User: The target is the ribosomal-processing cysteine protease Prp from Phascolarctobacterium.

Target sequence: MIRYELNMTPNDIDLKIAGHDEEHSKEFHAVCGMVSAVSQSCVYGIVHFCDDYELAEYAPGRIRVKAKNQPTARALCLSCVAGLNAIKQQFPSDFEG

Starting antibody Fv, heavy (HC) and light (LC) chains each numbered sequentially: VH: EVQLQESGPSLVKPSQTLSLTCSVTGVSINNFVWNWIRKFPGNKFEYMGYIFDPSYISYNPSLKSRISFTRDTSKNQFYLKLNSVTTEDTATYYCAILQLGIWGAGTTVTVSS VL: DVVMTQSPVSLPVSLGDQASISCRSSQSRLNDNGYSNLHWFLQKPGQSPKLLIYKNSNRASGVPDRFSGSGSGTDFTFKISRVEAEDLGVYFCFQKFQSYYTFGGGTKLEIK

This is the structural model for those sequences.
């Protein structure tokens, strides 16, 4: 099942996204594609615009981005979570929690 | 324990294509942005660009018509091709993870008839 | 285009002297409130570049505390408090601007 968590303090961002590489059904496969597109867009924005970050995990179905809480990184990560929230609202049974 | 090593020809004739390989040990190439940089005679560095993955590559605009980057995750290598070289492309070429300050040893390429 | 201007081009010093190198960026990073990260490295003849200072003022692992960096915005300074013979070489600043890195022209540290 797909899971994501954003932990944000005044100084630091920690974004985790996982479970989007599993194959259960045709619907789940399509939802994983949506999650991958949203999460990949966030990673590319971080790579392009930021210099205070680490890709602590970056593999199929497993992403962890750590960054300093600067305006650009914050906007990218919040936008990513907003997209994931919208997907989860439409397909709640494909997510944990 | 991360090591980068550039390899390729030391001499290339004008108008030919320069092909270089960066071999990576100690880390998977998937997790990092991989840079190519060259140093001209006279201690001038030029950033050539980066590859993150096959869908996300950035080239220095001054080189964009002549340069391409690729990678092979099964070999843990990434590659530079520079077409239509001239003597002005004579330089020492480096691969690097600039974010971590990790550079290869460099490989000197001379473009000469 | 961002231009990194580094001065002086050559810096002759005596052993034990302080050395100071200036780096100026033609523009600050867009879209960041209060962060402009600049880095410093040394290249000795025949060797690969060695990172000394990252993110303005942080020393890289194994770098002696006689090396320091400071500055913000567009103006940055690198200092060696007591120059030693092994400090010879060319010092460079560099900075990421969006997806690109830009390098200073270098400062050659020479012992008198």

Advisor: Every structure and outcome here is a computed prediction, not a laboratory measurement.

User: What does HC Asn31Ile + HC Asp53Leu + LC Lys96Leu do?

Advisor: HC Asn31 grazes target Leu55, Ala56 and Tyr58, and HC Asp53 hydrogen-bonds to target Tyr44. LC Lys96 lies against target Asp51 and bonds to the backbone of Val47 and Cys50. The candidate scores far below the start, with no reliable placement on the target. Hydrophobic side chains cannot make those bonds, a plausible cause, though no replacement is isolated.

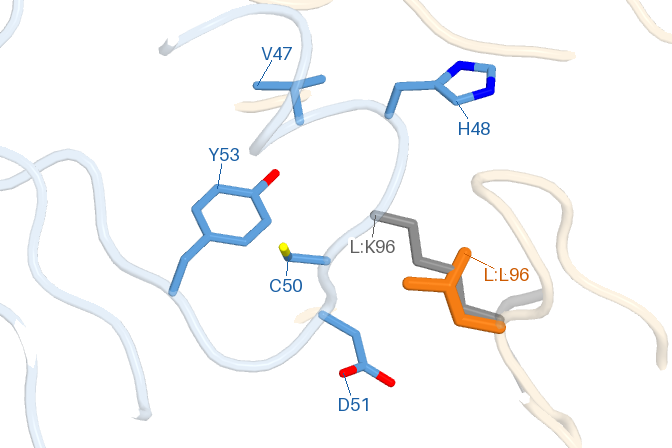
LC Lys96Leu overlaid on the earlier pose by target Val47, Cys50 and Asp51, with the old side chain gray, the new orange and the target blue. In every panel, a dashed line is a polar contact in that particular model; some don't hold up in repeat predictions, and the text doesn't count them.

User: And HC Tyr56Asp + LC Arg29Asp?

Advisor: HC Tyr56 rests on target Tyr44, Val47 and His48, hydrogen-bonding to His48 and the Tyr44 backbone. LC Arg29 forms a salt bridge with target Asp51. The pair is expected to hurt badly, and no dependable pose emerges. Losing ring packing, putting negative charge near Asp51, or both may be responsible.

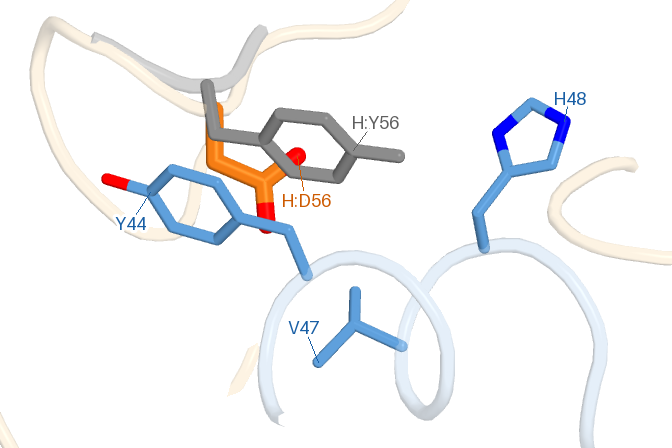
HC Tyr56Asp overlaid on the earlier pose by target Tyr44, Val47 and His48.

User: What about LC Tyr35Phe?

Advisor: This CDR-L1 tyrosine leans on target Gln70. The candidate scores about level with the start, which stays the current lead. Phenylalanine holds no consistent contact, suggesting that neither the hydroxyl nor the Gln70 contact matters much here.

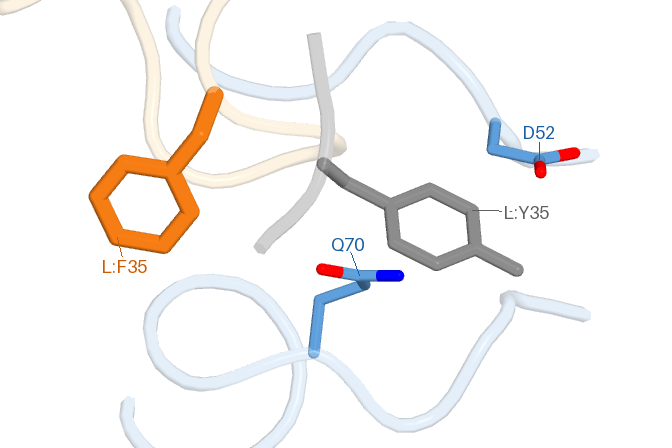
LC Tyr35Phe with target Asp52 and Gln70.

User: How does HC Tyr56Ile + HC Gln99Asn + LC Asn37Ser fare?

Advisor: HC Tyr56 covers target Tyr44, Val47 and His48. HC Gln99 touches target Tyr53 and bonds to its backbone, while LC Asn37 hydrogen-bonds to target Asp51. Little change is predicted, and the set is not kept. Isoleucine touches only Tyr44, asparagine retains the backbone bond, and serine just brushes Asp51 and Asp52. The lost hydrogen bonds seem dispensable in this combination.

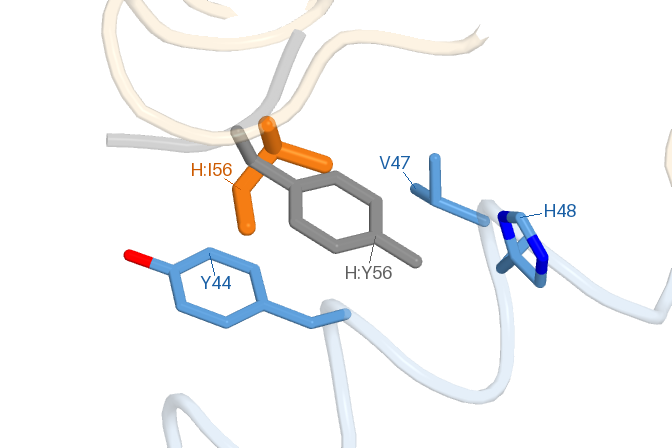
HC Tyr56Ile with target Tyr44, Val47 and His48.

User: Suppose we take HC Asn30Tyr + LC Tyr35Phe?

Advisor: HC Asn30 skims target Tyr58, and LC Tyr35 meets target Gln70. The result is roughly a tie, so the start remains. The new tyrosine still only skims Tyr58, while phenylalanine now reaches Gln70. LC Gln98 gains contact with target Phe49 and HC Gln99 loses its backbone bond, changes that may offset each other.

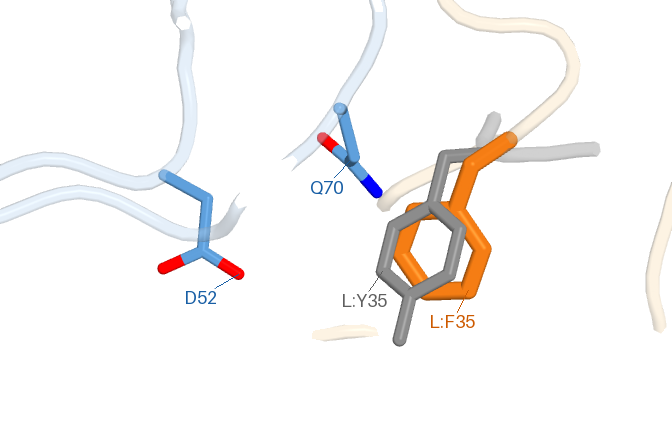
LC Tyr35Phe with target Asp52 and Gln70.

User: What happens with HC Phe52Asn + LC Arg29Gly + LC Tyr35Arg?

Advisor: HC Phe52, in CDR-H2, nestles among target Val43, Tyr44, Val47, Leu55 and Tyr58. LC Arg29 pairs with target Asp51, and LC Tyr35 touches Gln70. This candidate scores far below the current lead and cannot be placed with confidence. Removing a ring from that hydrophobic patch is a likely cause, but the LC replacements could contribute.

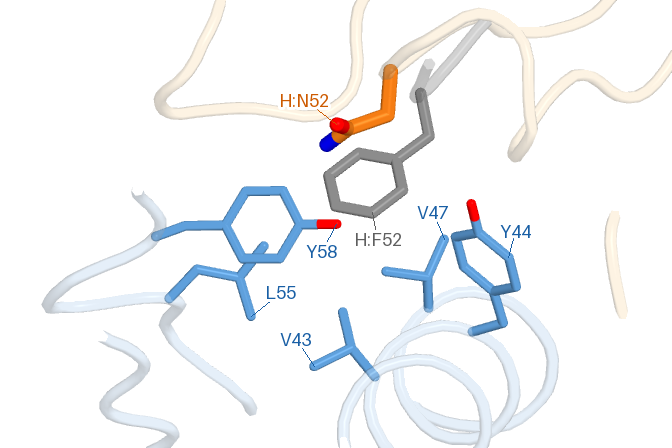
HC Phe52Asn overlaid on the earlier pose by target Val43, Tyr44, Val47, Leu55 and Tyr58.

User: And HC Tyr56Phe + HC Gln99Arg + LC Tyr100Phe?

Advisor: HC Tyr56 packs and hydrogen-bonds along the target's Tyr44 to His48 helix, HC Gln99 meets target Tyr53, and LC Tyr100 has no regular contact. The set is expected to help and becomes the current lead. HC Phe56 keeps the packing without the hydrogen bonds. HC Arg99 keeps the Tyr53 contacts and reaches target Asp51, while LC Phe100 stays clear. A long cationic side chain plausibly suits this acidic loop, though the credit cannot be divided.

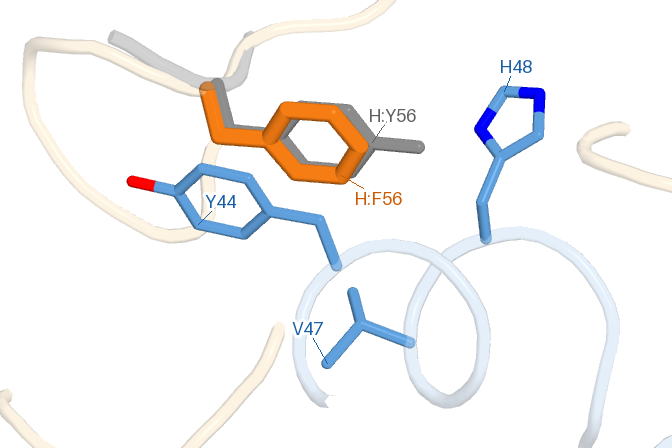
HC Tyr56Phe with target Tyr44, Val47 and His48.

User: What of LC Asn31Pro + LC Lys55Tyr?

Advisor: LC Asn31 has no lasting contact, while LC Lys55 makes a salt bridge with target Asp52. The pair scores below the current lead. Proline also stays off the target. Tyrosine touches Asp51 and Asp52 and bonds to their backbone, and HC Arg99 adds a bond to target Tyr53. These may not repay the lost charge pair, or proline may distort CDR-L1.

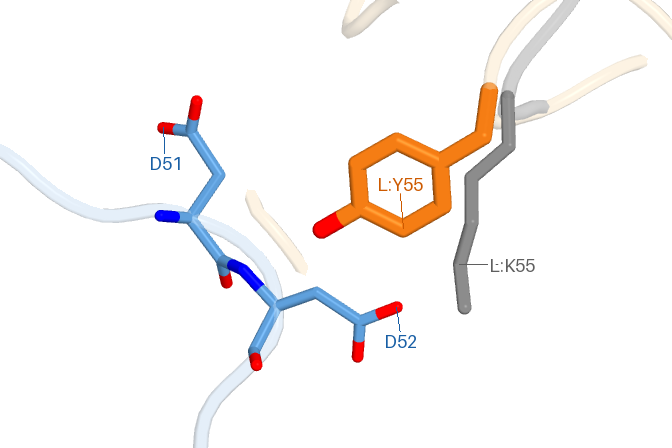
LC Lys55Tyr with target Asp51 and Asp52.

User: What does HC Phe52Asn do alone?

Advisor: The ring contacts target Val43, Tyr44, Val47, Leu55 and Tyr58. Replacing it is expected to hurt greatly. Asparagine reaches only Tyr58, HC Asp53 loses target Tyr44, and HC Phe56 trades target His48 for Val43. A small polar group apparently cannot fill this patch or hold its neighbours in place.

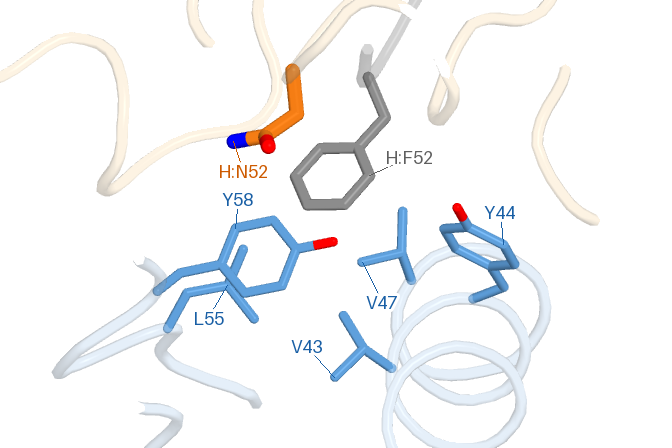
HC Phe52Asn with target Val43, Tyr44, Val47, Leu55 and Tyr58.

User: How about LC Asp32Val + LC Ser99Asp?

Advisor: In the current lead, LC Asp32 touches target Gln70, Pro71 and Thr72, hydrogen-bonding to the last. LC Ser99 sits against target His48. The candidate scores above the current lead and replaces it. Valine packs against target Phe49 and Thr72, and aspartate hydrogen-bonds to His48. HC Asn31 and HC Arg99 gain bonds, while HC Tyr50 loses target Val47 and His48, and LC Asn33 loses Pro71. Either replacement, or the wider rearrangement, could account for the gain.

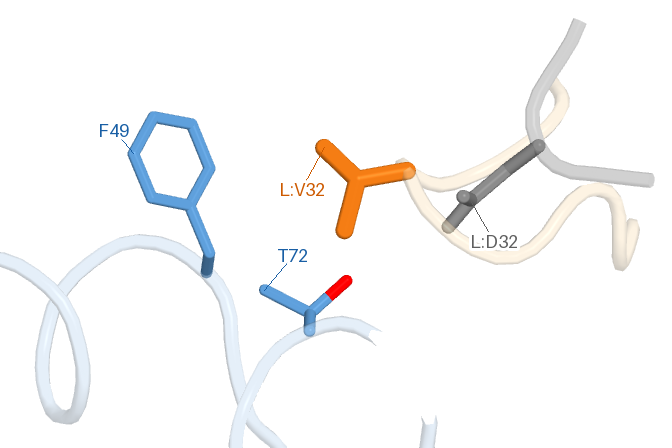
LC Asp32Val with target Phe49 and Thr72, the old binder overlaid on the new pose.

User: And HC Asn30Asp?

Advisor: This CDR-H1 asparagine only grazes target Tyr58. The candidate scores far below the current lead. Aspartate grazes Tyr58 too, so the contacts offer no explanation. Since tyrosine was tolerated here in an earlier pair, negative charge may be the difficulty.

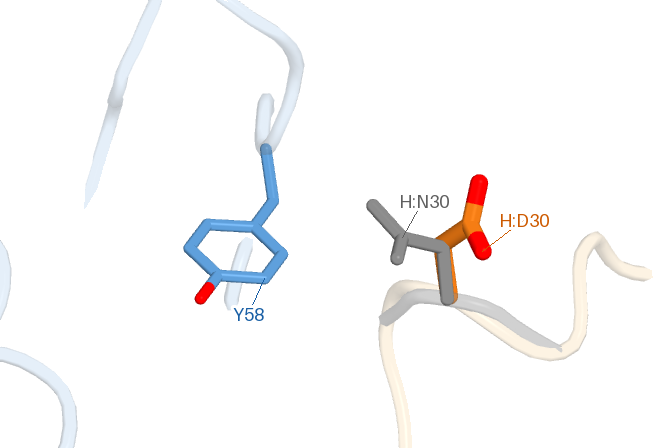
HC Asn30Asp with target Tyr58.

User: What is predicted for HC Phe52Tyr + HC Ser55Val + LC Lys55Pro?

Advisor: HC Phe52 fills the hydrophobic patch, HC Ser55 brushes target Tyr44, and LC Lys55 pairs with target Asp52. The set is expected to hurt severely, leaving no trustworthy pose. A buried hydroxyl, crowding by valine, the lost salt bridge or proline's rigidity could each contribute.

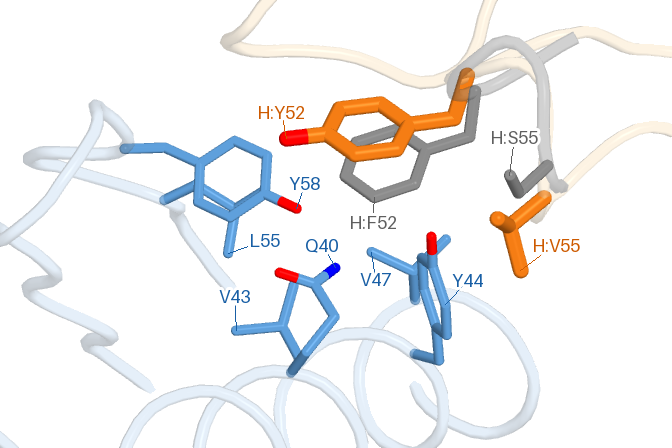
HC Phe52Tyr and HC Ser55Val overlaid on the earlier pose by target Val43, Tyr44, Val47, Leu55 and Tyr58.

User: What about HC Asp53Pro + HC Arg99Phe?

Advisor: HC Asp53 hydrogen-bonds to target Tyr44. HC Arg99, in CDR-H3, lies along target Asp51 and Tyr53, bonding to both backbones and the Tyr53 side chain. The pair scores far below the current lead, and its placement is uncertain. Neither new side chain can make those bonds, which probably weakens two anchors at once.

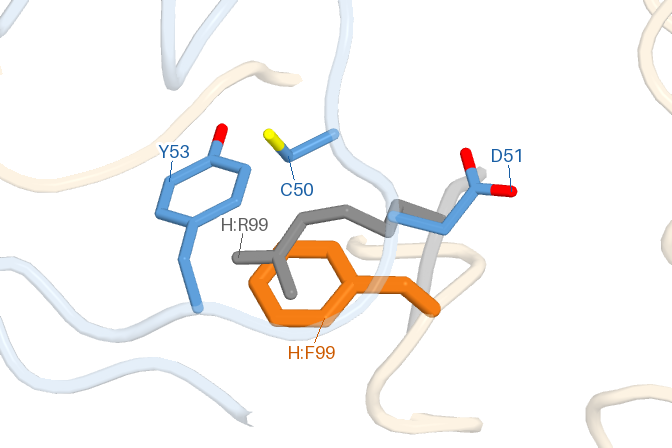
HC Arg99Phe with target Cys50, Asp51 and Tyr53.

User: And HC Val33Ile?

Advisor: This valine presses against target Val47. The replacement is expected to hurt, so it is dropped. Isoleucine makes the same contact and gains none. Its extra carbon may crowd a snug site, though the contacts do not show that.

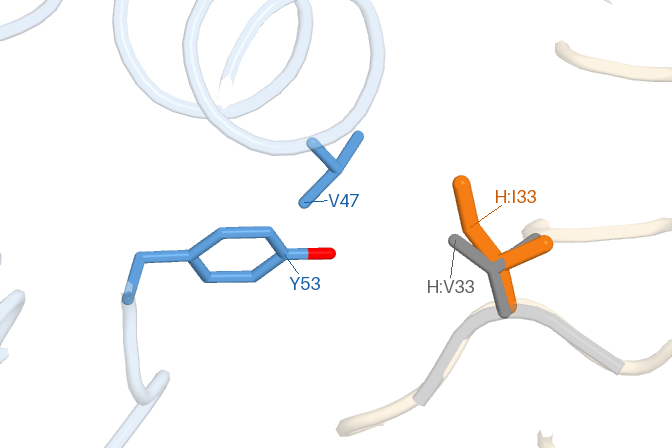
HC Val33Ile with target Val47 and Tyr53.

User: What does LC Arg29Leu do?

Advisor: LC Arg29 paired with target Asp51 at the start but has no stable contact in the current lead. The candidate scores above the current lead and takes over. Leucine makes no steady contact either. LC Asn33 gains target Gln70 and Pro71, and LC Tyr35 bonds to Asp51, while LC Val32 loses Phe49 and Thr72, and LC Asp99 loses its His48 bond. The benefit is probably indirect, through a repositioned CDR-L1.

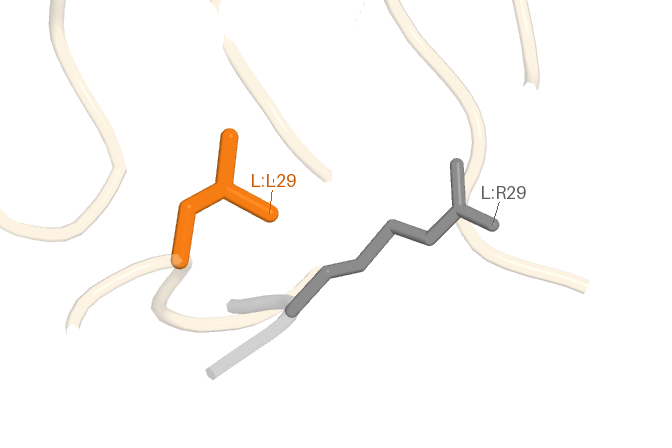
LC Arg29Leu, with no target residue near enough to draw.

User: Which design comes out best overall?

Advisor: The one carrying HC Tyr56Phe + HC Gln99Arg + LC Arg29Leu + LC Asp32Val + LC Ser99Asp + LC Tyr100Phe. It scores far above the start, with a confidently predicted interface.

Final sequences: VH: EVQLQESGPSLVKPSQTLSLTCSVTGVSINNFVWNWIRKFPGNKFEYMGYIFDPSFISYNPSLKSRISFTRDTSKNQFYLKLNSVTTEDTATYYCAILRLGIWGAGTTVTVSS VL: DVVMTQSPVSLPVSLGDQASISCRSSQSLLNVNGYSNLHWFLQKPGQSPKLLIYKNSNRASGVPDRFSGSGSGTDFTFKISRVEAEDLGVYFCFQKFQDFYTFGGGTKLEIK

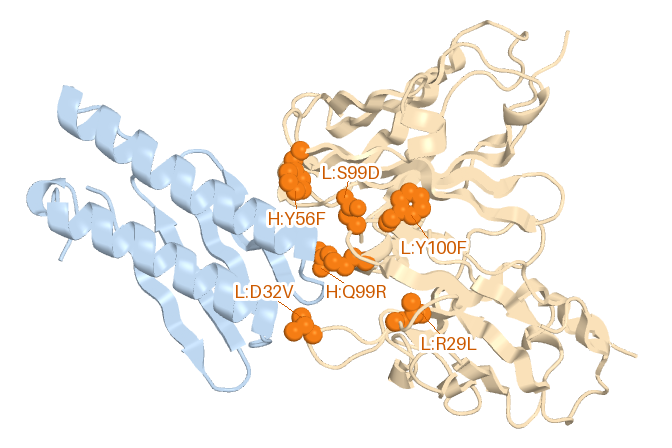
The final complex, with the target pale blue, the binder pale orange and side chains that differ from the start as orange spheres.

User: So what does this target want from a binder?

Advisor: The predictions favor hydrophobic packing on the target's Val43, Tyr44, Val47, Leu55 and Tyr58 patch. That means phenylalanine at HC 52, the compact valine at HC 33, and a ring at HC 56 that needs no hydroxyl. Beside them, HC Asp53 hydrogen-bonds to Tyr44, and HC Asn30 and HC Asn31 bond to the target backbone.

Around the target's Asp51, Asp52 and Tyr53, they favor cations and hydrogen-bond donors. LC Lys96 and LC Lys55 form salt bridges and HC Arg99 grips the backbone, supported by the more replaceable LC Tyr35 and LC Asn37. At the edges, LC Asn33 meets target Gln70 through Thr72, LC Asp99 touches His48, and leucine at LC 29 appears to help without contact.

They disfavor asparagine at HC 52, aspartate at HC 30 and isoleucine at HC 33, each tested alone. Candidates that removed either lysine or HC Asp53 and HC Arg99 also scored lower, but always with several replacements together, so those warnings are less certain.